# Exploring a minibinder against ATP–cob(I)alamin adenosyltransferase

A phenylalanine on one of the target's helices marks this binding site. Alanine, leucine and valine neighbours extend it into an oily patch, with lysines at the edges and an aspartate on a nearby loop. The target is ATP–cob(I)alamin adenosyltransferase from Pseudomonadota, and the binder is a helical protein of 63 residues.

Target sequence: MLMDVSKFPLVWMELNAPGPDPGASPFAEFEALLARKEVFVLLNDEGLDSGAPEHSPEEMKQASLWMKRHKSELRAFVKAGIYIEPNAAKRLATKAFALVYEKFWGYPMLTVETKDEALTLARKLLEG

Starting binder: SEEAKRTLRKIIEVVKDRSDEAVSVAKGFLETADLFSPSYVMSFIGLIQDVFGVTDEEIEAVN

Here is the predicted structure of the unmutated complex.
Amino acid sequence: MLMDVSKFPLVWMELNAPGPDPGASPFAEFEALLARKEVFVLLNDEGLDSGAPEHSPEEMKQASLWMKRHKSELRAFVKAGIYIEPNAAKRLATKAFALVYEKFWGYPMLTVETKDEALTLARKLLEG
Amino acid sequence: SEEAKRTLRKIIEVVKDRSDEAVSVAKGFLETADLFSPSYVMSFIGLIQDVFGVTDEEIEAVN
């Protein structure tokens, strides 16, 4: 997972990319973002079916522990995770995931069809 | 994907007496799992387990 903060408060995620340091926490960049204590929006344009390598049960456990430690910060500073997914069937299918996603990450999961829609939504969330 | 679907069915069995919300979520994903890659499905199964407190031991106990 890589995060591009060059357009902060618009933060683009690459879920299919390996982390920058294999010996470090996979969430180190996320921690640095949260430490800024400024609101931002996460954006992903890889599609909901990212095809990322499977994460082991141990990796999921570590992610869960990290999330629980940082949930108040995530809720305070991440306005949303916005996922660009052109496929309407996949967008409709994500209704089941939106609740789980928000309970897990502390911020809502939103899906849109196009990048322009994602940027419009992100700017609106950041103004409110 | 067959492994992911089997796991989702086991999760439904574990939570059916505990959380209508968890049942609804797991069933929704089971019905649409073929739209997504196996790795994507397995990653979200991990999220379901964490949110609803479903342990690997509980899943393995389902026959």

All structures and binding effects here come from computed models of the complex; none was measured.

In the starting model, binder helices 2 and 3 covered that phenylalanine, F97, and the loop between them met target D49. Each trial changed the running best, the top-ranked design at that point. Changes always refer to binder residues.

## Trial 1: F44R+I48L+D50E+V51L

F44R+I48L+D50E+V51L gave roughly equal predicted affinity, so the starting design stayed. On helix 3, R44 only grazed target F97, where F44 had packed. Binder E50 rested against target K61 and S64 without the old hydrogen bond to S64, L51 traded target K103 for W105, and L48 had no lasting contact. The whole binder shifted, and gains may have offset losses.

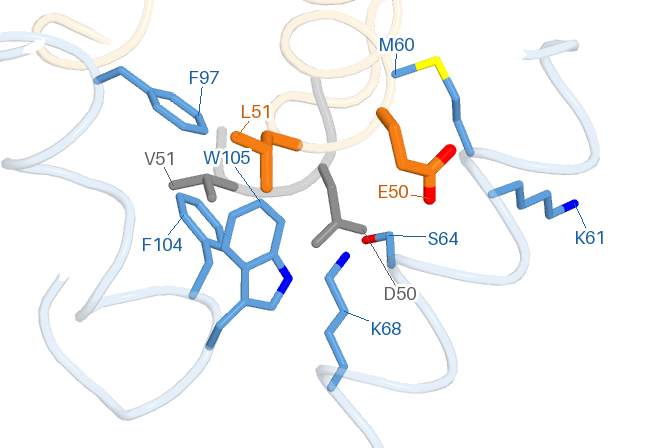
V51L and D50E, with old side chains in gray, new ones in orange, and target residues including K61, S64, F104 and W105 in blue. Each close-up shows one of several predicted models, with close polar atoms joined by dashes; only those that persist from model to model count as bonds in the text.

## Trial 2: E21Y+F36R+S39L+Y40L

Under E21Y+F36R+S39L+Y40L, the predicted interaction was strongly disfavoured. The changes removed binder E21's salt bridge to target K103 and the rings of F36 and Y40, which had both packed beside target D49. The model found no reliable placement, so no single change can be blamed.

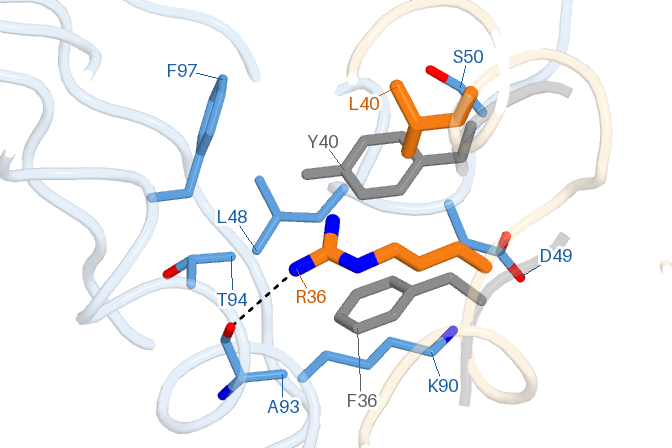
F36R and Y40L beside target L48, D49, K90 and F97.

## Trial 3: V25I+F44G

Once V25I+F44G was made, the modelled interaction was greatly strengthened, and this became the running best. On helix 2, V25 had packed against target V100, while the larger I25 also reached A96 and L99. On helix 3, G44 gave up most of the contact with target F97. Fuller hydrophobic coverage or relief of crowding could explain the gain, but neither change was tried alone.

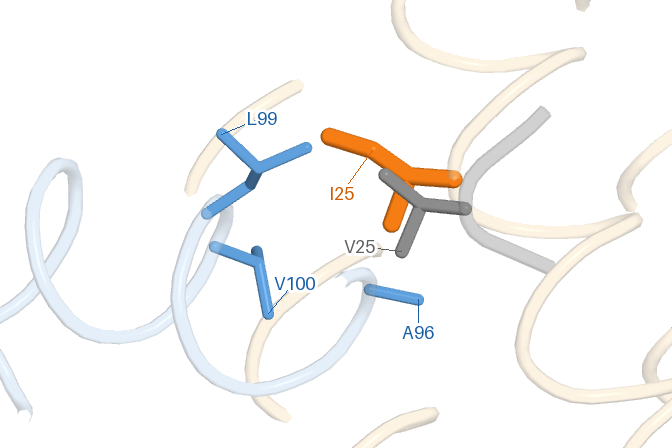
V25I with target A96, L99 and V100.

## Trial 4: S37V+F52P

The binder bearing S37V+F52P was predicted to stick far worse than the running best, and had no dependable pose. Loop residue S37 had hydrogen-bonded through its backbone to target D49, and binder F52 had leaned on target K103. Valine may have suited the polar loop poorly, or proline may have disrupted helix 3.

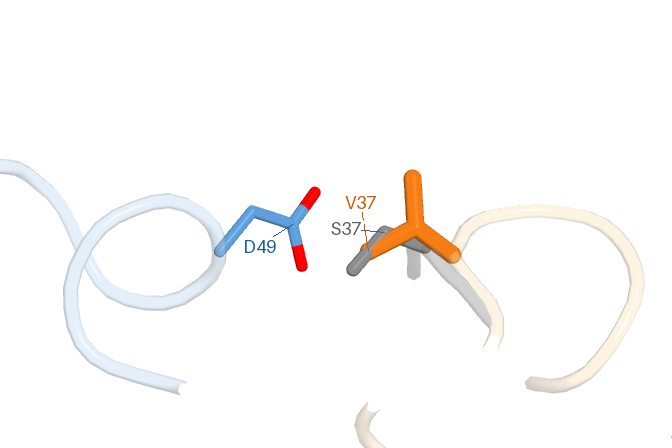
S37V near target D49, with the variant laid onto the earlier design's pose.

## Trial 5: F29I

F29I brought a gain in predicted affinity and was carried forward. This helix 2 position kept its packing against target A96 and F97 but lost V100, while binder L47 picked up target Y101. The smaller side chain, still hydrophobic, perhaps let the neighbouring helix settle better.

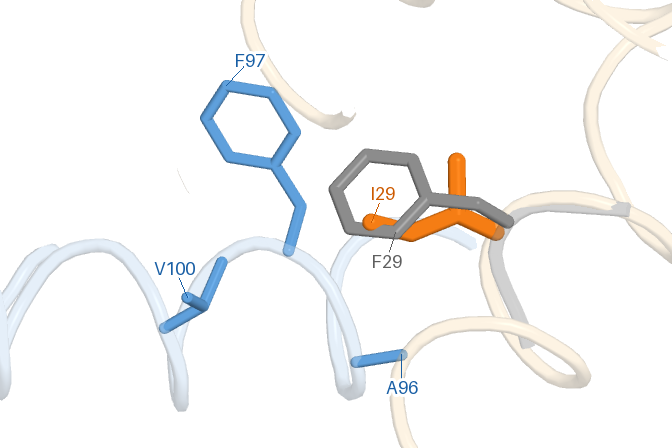
F29I against target A96, F97 and V100.

## Trial 6: S39Y

With S39Y, the interaction was computed to be much less favourable. Near the start of helix 3, serine had hydrogen-bonded to the backbone of target A52 and packed against E54. Tyrosine held no consistent contact, suggesting that its ring could not fit where the small serine had met the target loop.

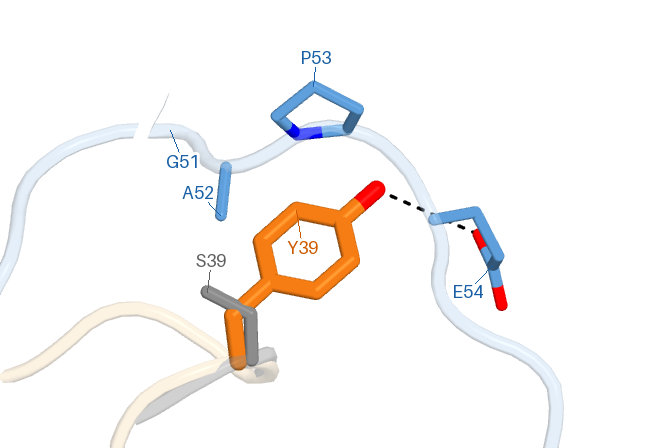
S39Y beside target G51, A52, P53 and E54.

## Trial 7: T7I+M42L

After T7I+M42L, the predicted interaction was about as before, and neither change was kept. Position 7, on helix 1, had no stable target contact with either side chain. On helix 3, L42 packed against target E54, which methionine had only brushed, but this brought no evident benefit.

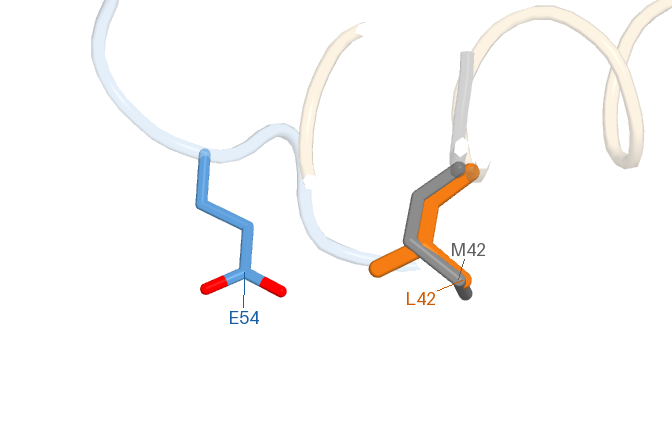
M42L next to target E54.

## Trial 8: E21W+V51I

The E21W+V51I binder was expected to hold the target far less well, and could not be placed with confidence. Tryptophan removed the helix 2 charge that had paired with target K103. Isoleucine added bulk on helix 3, where V51 already nestled among target V100, K103 and F104. Either could have been costly.

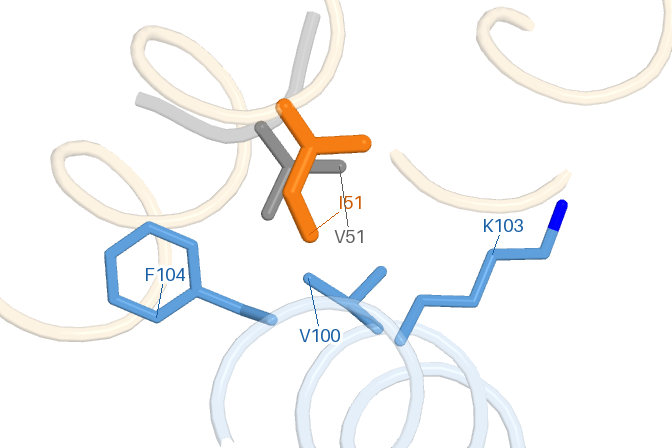
V51I among target V100, K103 and F104.

## Trial 9: E21D+L35Q+G44D+F52M

E21D+L35Q+G44D+F52M caused a large loss of predicted affinity. Binder L35, G44 and F52 had made only glancing contacts, and there was no trustworthy pose to show new ones. Shortening the acid that reached target K103, or placing a charge near target F97, may have contributed.

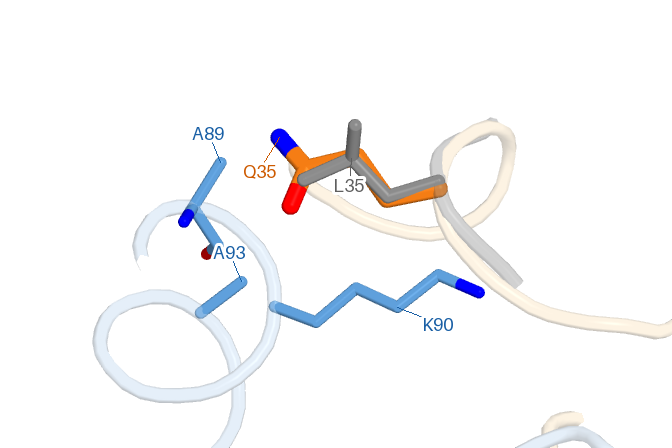
L35Q near target A89, K90 and A93, with the variant superimposed on the earlier design's pose.

## Trial 10: Y40Q+V51W

Under Y40Q+V51W, modelled binding was heavily disfavoured, and the pose was uncertain. On helix 3, Y40 had covered target F97, and V51 had fitted against target V100, K103 and F104. Glutamine lacks the aromatic surface of tyrosine, while tryptophan may be too large for a position that had accepted leucine in trial 1.

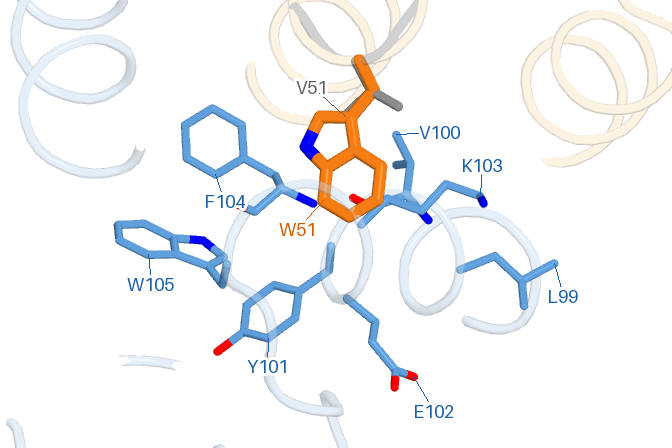
V51W near target V100, K103, F104 and W105, with the variant laid onto the earlier design's pose.

## Trial 11: G44V+L47Y+I48M+V51E

Once G44V+L47Y+I48M+V51E was made, the predicted interaction was severely undermined, and no convincing complex emerged. All these changes fell on helix 3, where G44 and I48 had scarcely met the target but L47 had packed against its F97, V100, Y101 and F104. A bulky tyrosine and a charged glutamate plausibly suited this oily surface poorly.

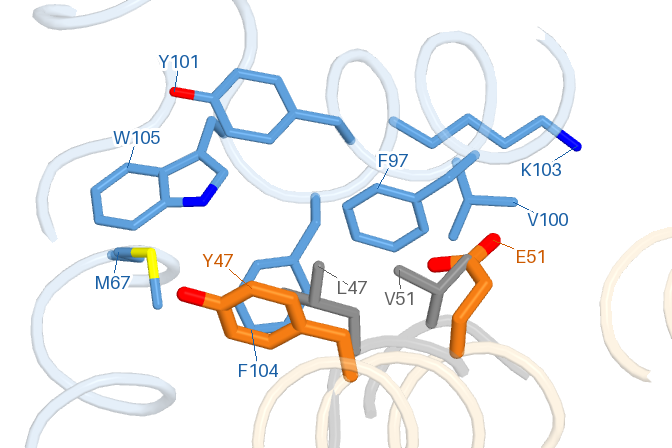
L47Y and V51E with target F97, V100, Y101, K103 and F104.

## Trial 12: G28Y+Y40V

The binder bearing G28Y+Y40V was predicted to bind far worse than the running best. On helix 2, Y28 packed against target A93 and A96 and hydrogen-bonded to the backbone of L92, where glycine had hardly touched. Binder V40 still met target F97, but binder E21, I29 and S43 each lost packing. The new ring may have wedged the surfaces apart, though losing Y40 could also have mattered.

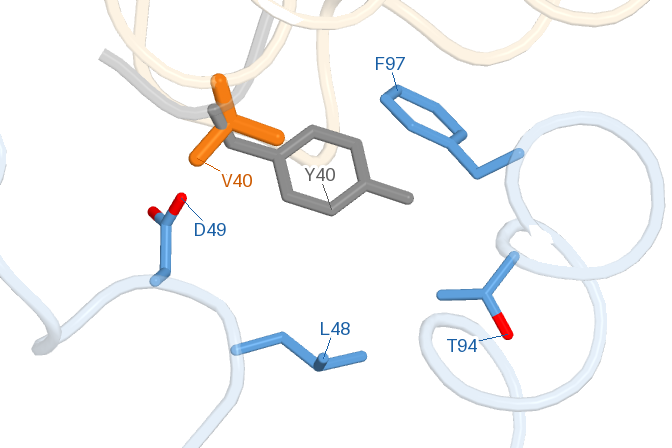
Y40V with target L48, D49, T94 and F97.

## Trial 13: E21D+F36Y+S39N+I48V

E21D+F36Y+S39N+I48V produced a steep drop in predicted affinity. The shorter D21 lost the salt bridge to target K103. In the loop, Y36 gained a hydrogen bond to the backbone of target K90 but lost L48 and T94. Binder N39 preserved serine's contacts and V48 packed against target V100, so positions 21 and 36 seem the likelier causes.

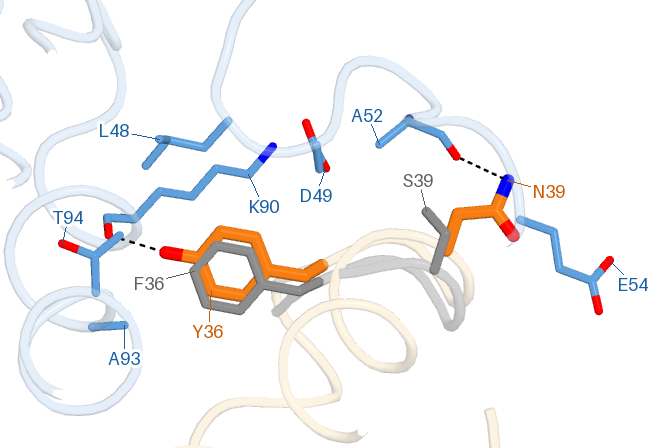
F36Y and S39N beside target D49, A52, E54 and K90.

## Trial 14: D50E

Under D50E, the computed interaction was essentially unaffected, and aspartate stayed. The longer acid on helix 3 kept the hydrogen bond to target S64 and the packing against F104. It lost the salt bridge to target K68 but reached K61, apparently an even trade.

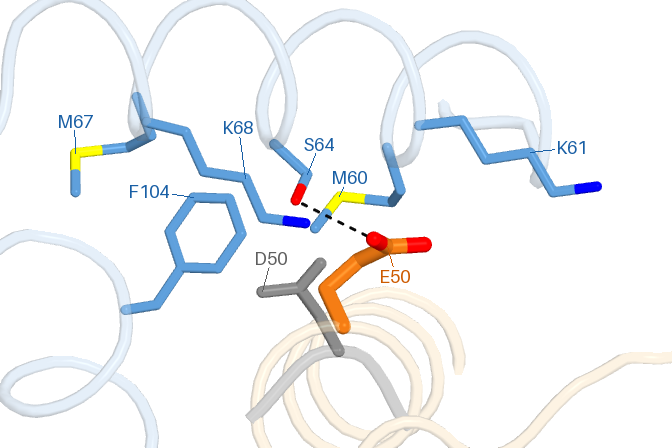
D50E among target K61, S64, K68 and F104.

## Trial 15: S37T

With S37T in place, predicted binding was preserved at about the same level, and the change was not adopted. Threonine kept the loop's backbone hydrogen bond and packing with target D49, consistent with one small hydroxyl residue standing in for another.

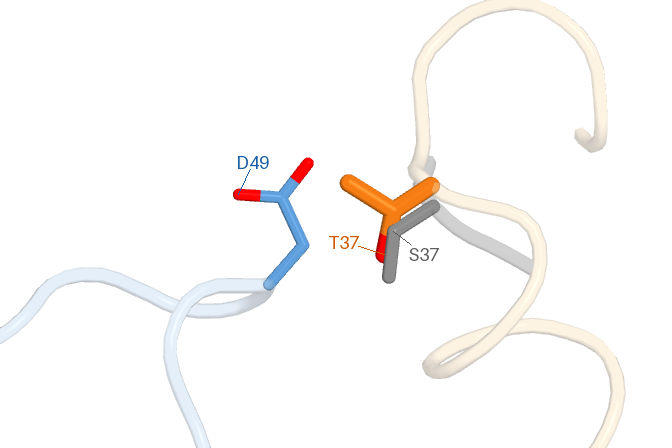
S37T beside target D49.

## Trial 16: V14I+F36R+M42L+L47M

The binder bearing V14I+F36R+M42L+L47M was predicted to stick better and became the running best. In the loop, R36 exchanged much of phenylalanine's packing for a salt bridge to target D49 and a hydrogen bond to the backbone of K90, despite that lysine's nearby positive charge. Binder M47 kept leucine's hydrophobic partners, L42 only skimmed the target, and I14 had no lasting contact.

The salt bridge is a tempting explanation, but F36R was never isolated, and it also appeared in the much poorer variant of trial 2.

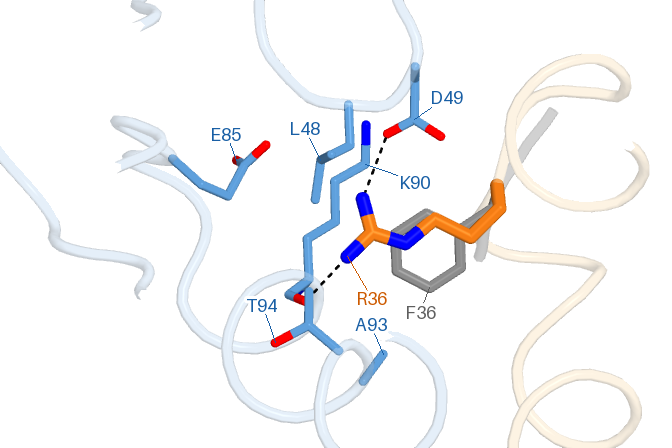
F36R with target D49, E85, K90 and A93.

## Trial 17: S43A

S43A left predicted affinity about level, so serine stayed. Both side chains packed against target F97 from helix 3, which suggests that the hydroxyl contributed little.

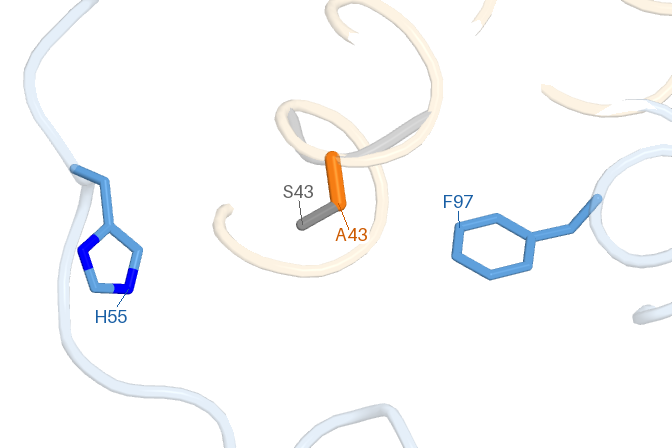
S43A near target H55 and F97.

## Trial 18: G28M+S37R+S43I+D50T

Under G28M+S37R+S43I+D50T, the predicted interaction was strongly disfavoured. Binder M28 packed against target A96, R37 hydrogen-bonded to the backbone of target G51, and I43 reached target M60. However, T50 lost the salt bridge to target K68, and binder I29 came away from target F97. Enlarging several small residues may have spoiled the fit, although the contacts alone do not explain so large a drop.

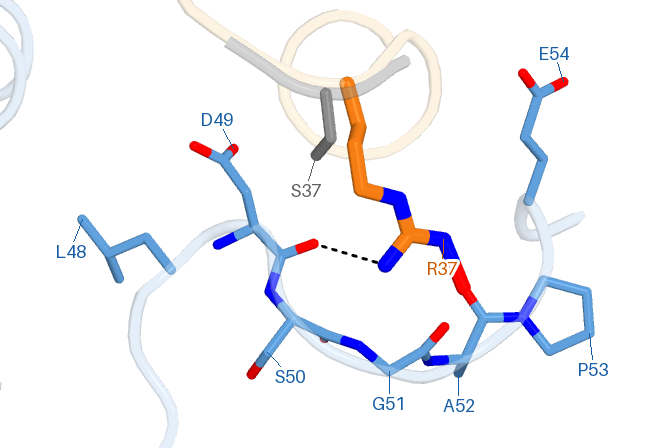
S37R along target residues L48 to E54.

## The final design

The best design overall came from trial 16. It carried V14I+V25I+F29I+F36R+M42L+F44G+L47M, had a confidently modelled interface, and was predicted to bind far better than the start.

Final binder: SEEAKRTLRKIIEIVKDRSDEAVSIAKGILETADLRSPSYVLSGIGMIQDVFGVTDEEIEAVN

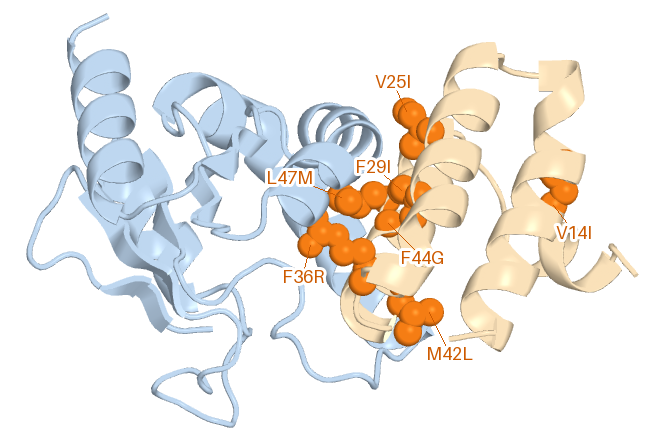
The whole final complex, with the target in pale blue, the binder in pale orange, and side chains that differ from the start as orange spheres.

## What this target wants from a binder

The predictions favour medium-sized hydrophobic side chains over the target helix from A96 to F104: binder I25, I29, M47 or L47, and V51. Of these, only I29 was shown to help on its own. Binder Y40 and a small serine or alanine at 43 covered target F97, while position 44 needed no ring.

Around that core, the models favour polar partners: binder E21 for target K103, an acid at 50 near target S64 and K68, and serine or threonine at 37 for target D49. Position 36 could offer either phenylalanine packing or an arginine salt bridge to that aspartate. Serine suited position 39, close against the target loop's backbone.

The clearest thing to avoid is tyrosine at 39. Every variant that replaced E21 or Y40, enlarged G28, or put isoleucine, tryptophan or glutamate at 51 was also predicted to bind far worse, though always alongside other changes. Overall, the predictions favour a close, even fit over extra contacts gained through bulk.